# Designing a minibinder for a sigma factor 70 region 4 domain protein

How can a small protein grip a surface where long, positively charged side chains lie among small and nonpolar ones? This site poses that problem. The target is an RNA polymerase sigma factor 70 region 4 type 2 domain-containing protein from unclassified Caudoviricetes, and its partner is a 94-residue minibinder.

Target sequence: MTGVGWKHERERQHALYPGQREALTRRLAGEDNASIAEAMEVSKRTVASYLGGAKVALGTYSIDAAAQEAQRRGEVPFYREAR

Starting binder: SGDKEWIIAYLRMAMREVRGNISPEEAEELMAAIIDFLDLILEMYEDDPEFRRGIKKLKAKVEKLKANAANWNEGSREELLKVLEEVEELVKAL

The predicted pose of the binder on its target:
Amino acid sequence: MTGVGWKHERERQHALYPGQREALTRRLAGEDNASIAEAMEVSKRTVASYLGGAKVALGTYSIDAAAQEAQRRGEVPFYREAR
Amino acid sequence: SGDKEWIIAYLRMAMREVRGNISPEEAEELMAAIIDFLDLILEMYEDDPEFRRGIKKLKAKVEKLKANAANWNEGSREELLKVLEEVEELVKAL
Repeated sequence: MTGVGWKHERERQHALYPGQREALTRRLAGEDNASIAEAMEVSKRTVASYLGGAKVALGTYSIDAAAQEAQRRGEVPFYREAR
Repeated sequence: SGDKEWIIAYLRMAMREVRGNISPEEAEELMAAIIDFLDLILEMYEDDPEFRRGIKKLKAKVEKLKANAANWNEGSREELLKVLEEVEELVKAL
């Protein structure tokens, strides 16, 4: 069974920026970087920066681990307020 | 913060992990993540052929190390650390 984050990182230092949160949310919904860029009206470079920066901010080495950690922290919007 | 800052932070986190006591399986996972990271920064710097050439060369070294992950040892660790240091130097020169 493979690890999902850096073994030497224990504490999160920063909340995600709004663009980082949205990019991760869309990645969890199955969108690729080109689709995310189109949806957010930014370049693919900006999407890469959001996803890469989110990995660092959350202390994880993969996008999937970053998304799971963001969900655990309540930083990506998966709760159902309007339902 | 700027792109160089998070890229260097990622590299430093990867180097810290490589210095740790990781299994061959964990080393393989980490090298896969590093390769994906290098592909990400290649996408970010499409208009810099010299940077891209350097990154592609270093990526090939990580791919070779990953292909031999079952034999992960101190030599592999030292080589991967040197590759990551070289990536950082290329990024600092941007």

Each step compares a variant with the baseline, the best design so far. All structures and binding effects are computed, and none has been measured.

## Step 1

What does A33V + M44E do? Binder Ala33 rests against target Tyr61, and binder Met44 against target Arg45 and Ala48.

Result: Predicted affinity decreases sharply, and no reliable binding arrangement emerges. Glutamate may cover this patch less well than nonpolar methionine, though valine could also be responsible.

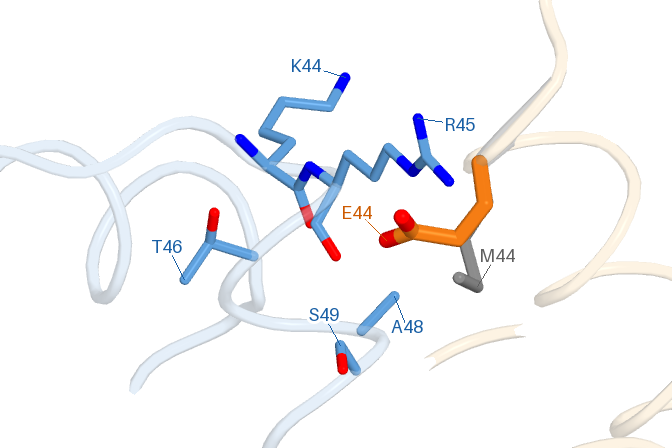
M44E overlaid on the baseline pose near target Arg45 and Ala48, with the old side chain gray, the new one orange and target residues blue. Throughout, dashed lines are the polar contacts of just the one model drawn; the description keeps to bonds found in a majority of the models.

## Step 2

How does Y10R + L30T fare? Binder Tyr10 touches target Trp6, Lys55, Val56 and Tyr61, hydrogen-bonding to the Tyr61 backbone. Binder Leu30 grazes target Trp6.

Result: The pair is computed to be strongly unfavorable, leaving the binder's placement uncertain. Arginine plausibly sacrifices aromatic packing while bringing positive charge near target Lys55.

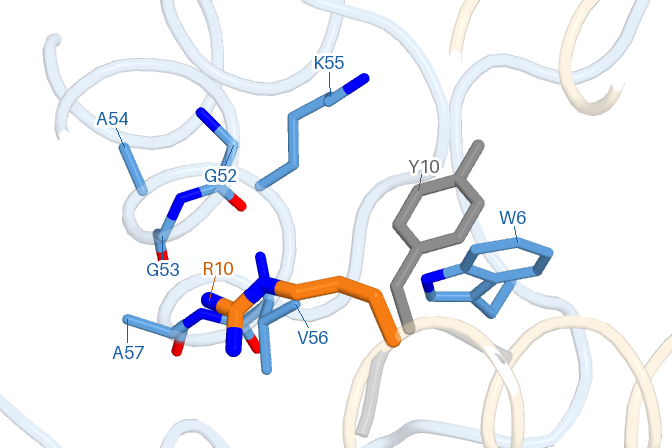
Y10R overlaid on the baseline pose near target Trp6, Lys55 and Val56.

## Step 3

What follows from W6Q + E29H? Binder Trp6 covers target Ser49, Gly52, Gly53 and Val56 and hydrogen-bonds to that serine. Binder Glu29 hydrogen-bonds to the backbone of target Gly3.

Result: Predicted binding is greatly reduced, with no dependable model of the complex. Glycines leave a flat stretch of helix that a broad ring probably covers better than glutamine.

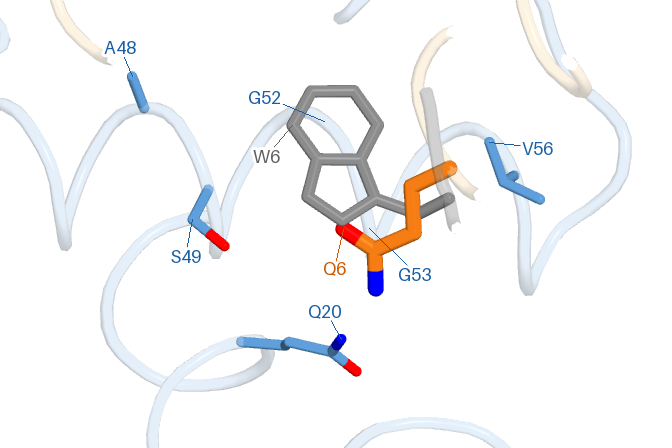
W6Q beside target Ser49, Gly52, Gly53 and Val56.

## Step 4

What happens with D3P + L30A? Binder Asp3 forms a salt bridge with target Arg45 and a hydrogen bond with target Ser49. Binder Leu30 makes only glancing contact.

Result: The modelled interaction gets much weaker, and its geometry is unresolved. Proline cannot make either of aspartate's polar contacts, which may contribute.

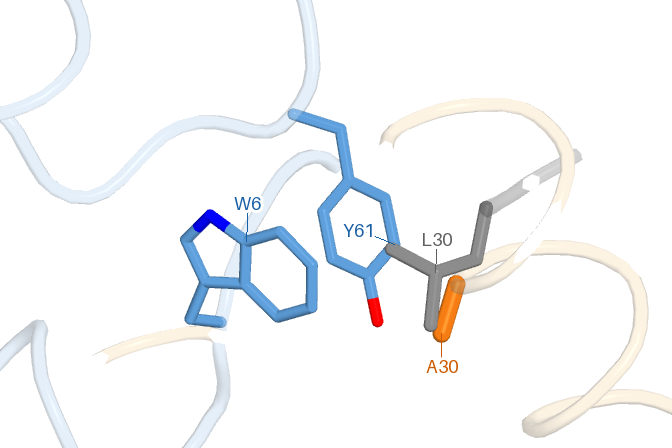
L30A near target Trp6 and Tyr61.

## Step 5

How does E17I + G20E compare? Binder Glu17 lies against target Trp6 and Lys7, hydrogen-bonding to the lysine's backbone. Gly20, in a binder loop, has no consistent partner.

Result: Predicted affinity decreases, and the binder cannot be placed reliably. Isoleucine's lack of a polar group could matter, as could the loss of a flexible glycine.

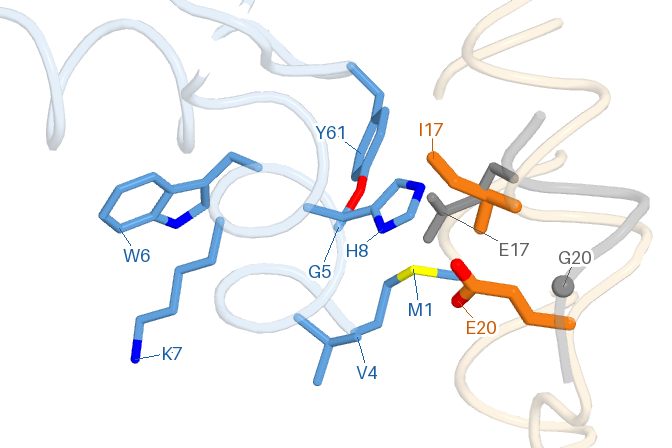
E17I + G20E near target Trp6, Lys7 and Tyr61.

## Step 6

What does D3V + E29L change? Binder Asp3 engages target Arg45 and Ser49, while binder Glu29 reaches target Gly3.

Result: Predicted binding is severely reduced, with no trustworthy pose. Both acids become hydrocarbons, presumably leaving their polar partners unsatisfied.

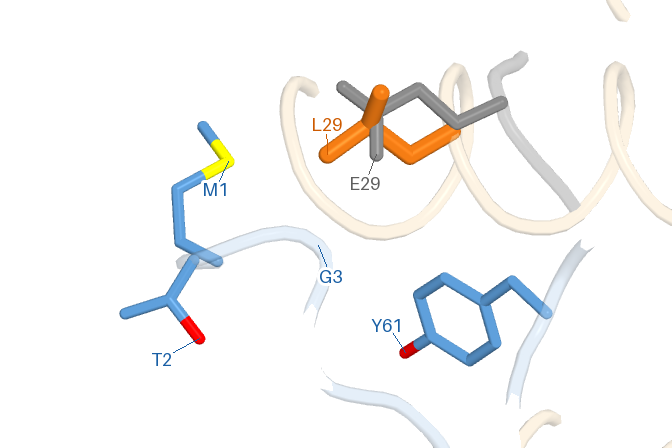
E29L near target Met1, Gly3 and Tyr61.

## Step 7

What is the effect of V18L + E43D? Val18, on the binder's first helix, has no regular target contact. Glu43, on its second, leans on target Lys44.

Result: The swaps are computed to be unfavorable, and the pose is uncertain. Aspartate's shorter reach or leucine's extra bulk might be responsible.

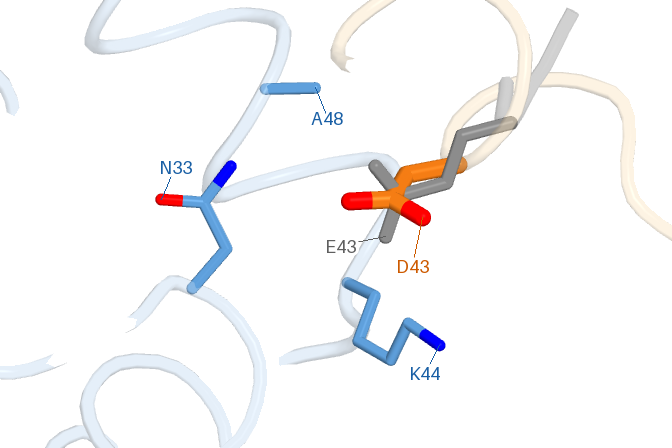
E43D near target Asn33, Lys44 and Ala48.

## Step 8

How does W6L + E29Y perform? Binder Trp6 spans the target helix from Ser49 to Val56, and binder Glu29 hydrogen-bonds to target Gly3.

Result: Predicted affinity decreases steeply, with no clear binding geometry. Together with step 3, this suggests that tryptophan's breadth matters, although both variants also alter binder Glu29.

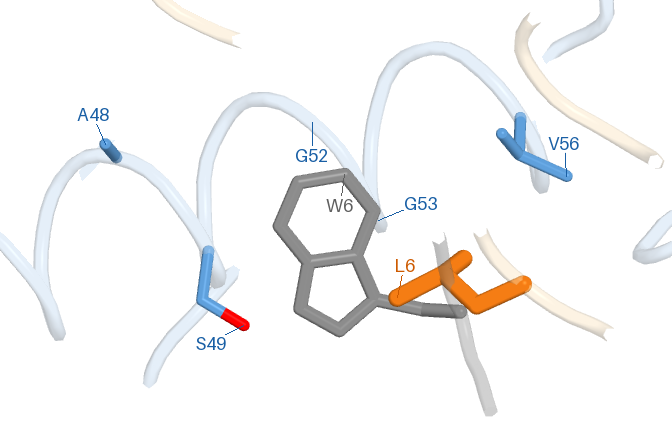
W6L beside target Ser49, Gly52, Gly53 and Val56.

## Step 9

What comes of D3W + Y45T? Target Arg45 meets both binder residues, pairing with Asp3 and resting against the loop residue Tyr45.

Result: The modelled interaction gets far weaker and lacks a reliable arrangement. Removing two of that arginine's partners is a likely cause. The starting design remains the baseline.

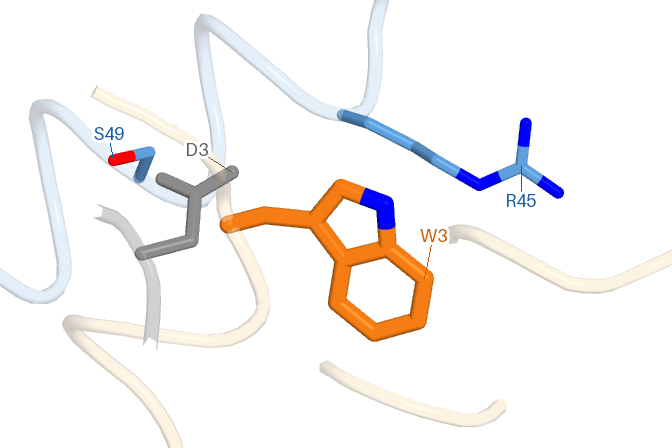
D3W near target Arg45 and Ser49.

## Step 10

What does D36E + L40E do on the binder's second helix? Binder Asp36 has no consistent target contact, and binder Leu40 touches target Ala48.

Result: Predicted affinity increases, and both swaps enter the baseline. Binder Glu40 forms a salt bridge with target Lys55, binder Glu36 brushes target Ser62, and binder Ala9 gains contact with target Val56. Pairing the lysine with an acid may help, but neither swap is tested alone.

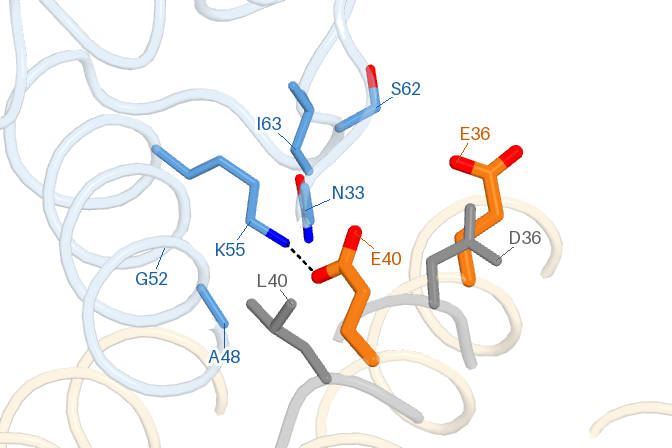
D36E + L40E near target Ala48, Lys55, Ser62 and Ile63.

## Step 11

How does A9I + Y10Q fare? Binder Ala9 touches target Val56. Binder Tyr10 lies against target Lys55 and Tyr61, hydrogen-bonding to the latter's backbone.

Result: Predicted binding is much reduced, and the complex is poorly defined. Isoleucine may crowd the interface, while glutamine lacks tyrosine's ring.

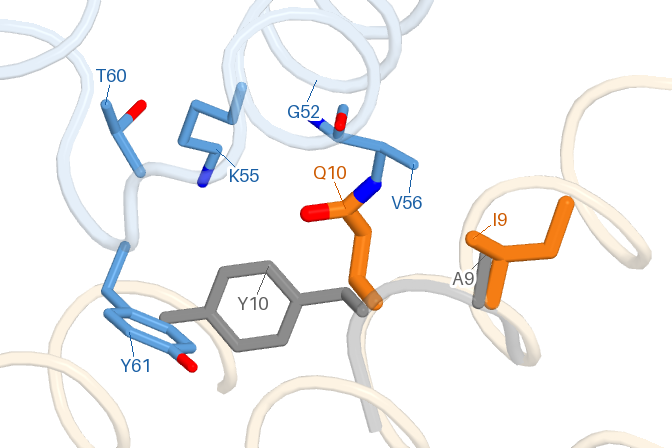
A9I + Y10Q overlaid on the baseline pose near target Lys55, Val56 and Tyr61.

## Step 12

What happens with Y10V + E29I? Binder Tyr10 contacts target Lys55 and Tyr61, while binder Glu29 now just skims target Met1.

Result: The modelled interaction gets weaker. Binder Val10 still touches target Tyr61 but loses the lysine contact and the hydrogen bond, and binder Ile29 has no regular partner. Binder Trp6 also loses target Gly53 and Val56, suggesting that tyrosine helps seat the first helix.

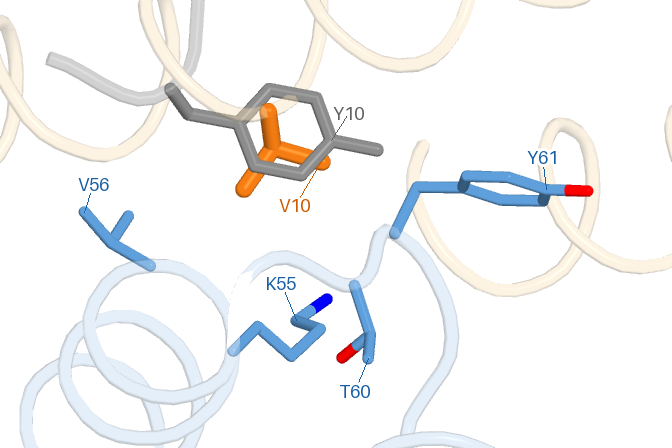
Y10V near target Lys55, Val56 and Tyr61.

## Step 13

What follows from E26V + F37T? In this baseline, binder Glu26 has no lasting target contact, and binder Phe37 grazes target Lys55.

Result: The pair is computed to be favorable and is carried forward. Binder Thr37 hydrogen-bonds to target Lys55, and binder Ala33 gains contact with target Ser62. A small hydroxyl-bearing side chain probably suits the lysine, though binder Val26 could contribute without a direct partner.

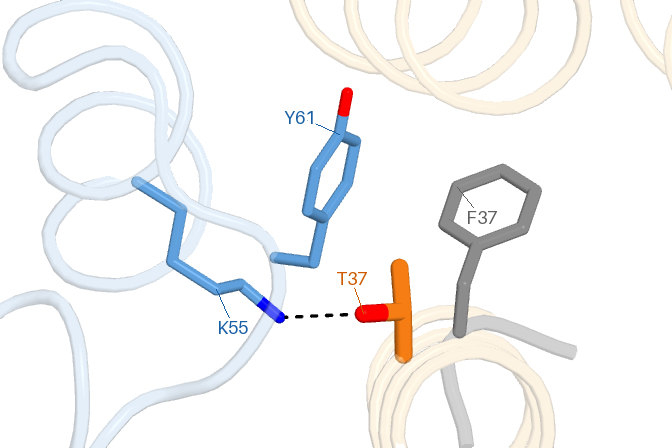
F37T near target Lys55 and Tyr61.

## Step 14

How does Y10V + R16K compare? Binder Tyr10 contacts target Lys55, Val56 and Tyr61, and binder Arg16 forms a salt bridge with target Glu9.

Result: Predicted affinity decreases greatly. Binder Val10 retains only packing against target Tyr61, and binder Lys16 merely brushes target Arg10. Binder Trp6 again loses target Gly53 and Val56, plus its hydrogen bond to target Ser49. The missing salt bridge may compound the loss of tyrosine.

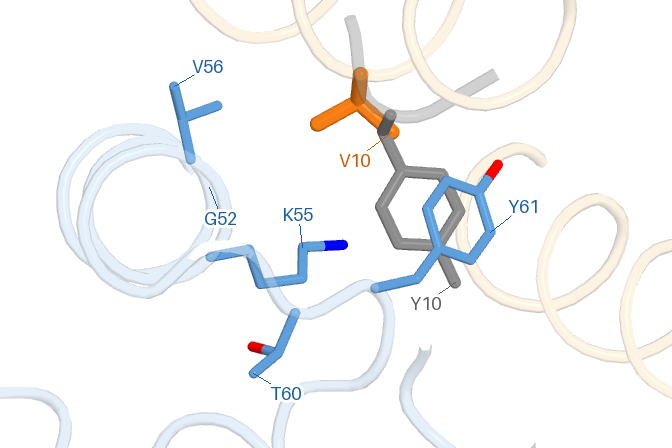
Y10V near target Gly52, Lys55, Val56 and Tyr61.

## Step 15

What does A14K + E40K do? Binder Ala14 sits against target Tyr61, and binder Glu40 pairs with target Lys55.

Result: This combination is computed to be highly unfavorable, with no dependable pose. Binder Lys40 may repel target Lys55, and binder Lys14 may be too large for its space.

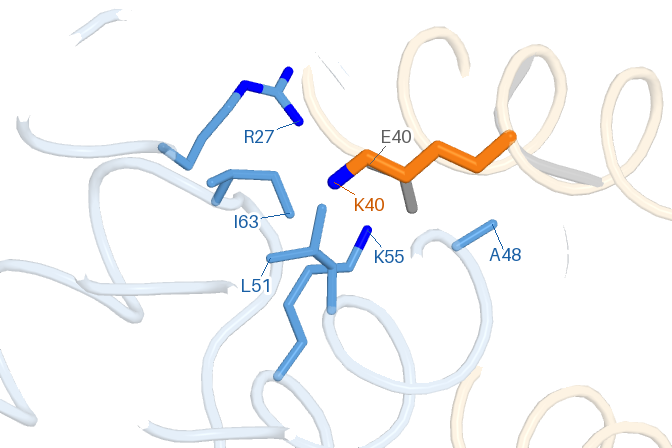
E40K overlaid on the baseline pose near target Leu51, Lys55 and Ile63.

## Step 16

What is the effect of E17K + E40L? Binder Glu17 now hydrogen-bonds to target Trp6 and Tyr61 and rests on the latter. Binder Glu40 has its salt bridge to target Lys55.

Result: Predicted binding is improved, making this the baseline. Binder Leu40 nestles against target Ala48, Leu51 and Ile63, binder Lys17 still touches target Tyr61, and binder Met44 gains target Ser49. Nonpolar burial may outweigh the losses, which include hydrogen bonds from binder Trp6 and the Met13 backbone, and Ala9's contact. Binder Glu36 now pairs with target Lys55, perhaps making an acid at position 40 dispensable.

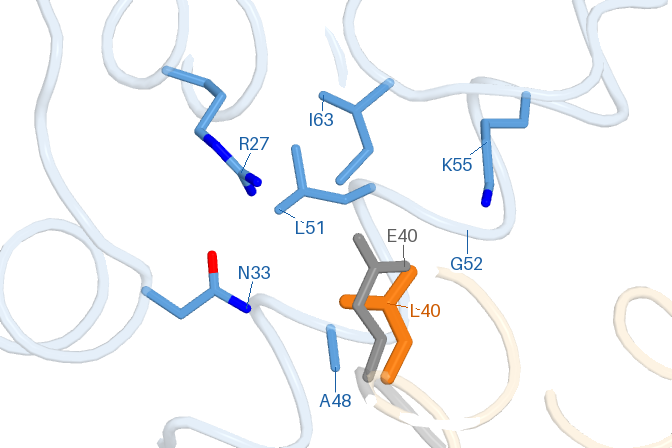
E40L near target Ala48, Leu51, Lys55 and Ile63.

## Step 17

How does D3Q + A33H fare? Binder Asp3 engages target Arg45 and Ser49, and binder Ala33 touches target Tyr61 and Ser62.

Result: The modelled interaction gets weaker, so the baseline stands. Binder His33 keeps both of alanine's partners, whereas binder Gln3 only skims those of aspartate. The lost salt bridge and hydrogen bond seem the likelier cause.

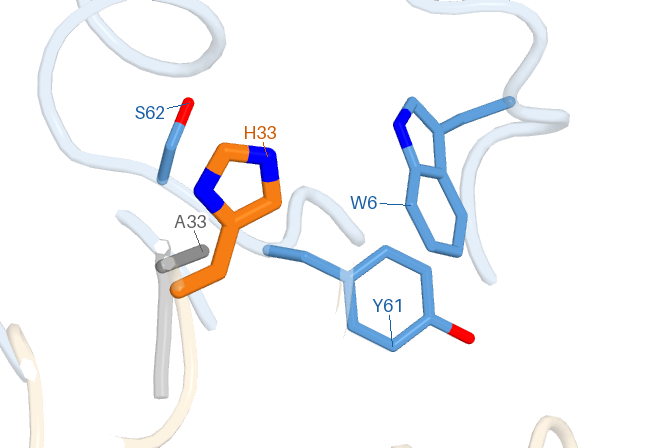
A33H near target Trp6, Tyr61 and Ser62.

## What the predictions favor

The best design comes from step 16, with predicted binding greatly improved over the start. It carries E17K + E26V + D36E + F37T, with position 40 back to leucine, and its interface is modelled with confidence.

Final binder: SGDKEWIIAYLRMAMRKVRGNISPEVAEELMAAIIETLDLILEMYEDDPEFRRGIKKLKAKVEKLKANAANWNEGSREELLKVLEEVEELVKAL

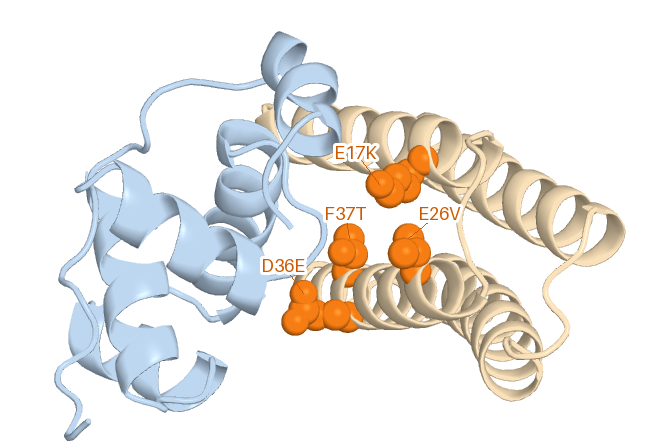
The final complex, with the target pale blue, the binder pale orange and side chains that differ from the start as orange spheres.

On the binder's first helix, the predictions favor an acid at position 3 for target Arg45 and Ser49, tryptophan at 6 over target Gly52 and Gly53, and tyrosine at 10 for target Lys55, Val56 and the Tyr61 backbone. Binder Met13, Lys17, Leu30 and Ala33 add packing around target Tyr61.

On the second helix, they favor glutamate at 36 and threonine at 37 as polar partners for target Lys55. With those present, leucine at 40 suits target Ala48, Leu51 and Ile63, while methionine at 44 covers target Arg45, Ala48 and Ser49.

The models disfavor variants that remove the acid at binder position 3, replace the rings at 6 or 10, put an acid at 44, or add lysines at 14 and 40. Because every step combines two swaps, these single-position preferences remain inferences.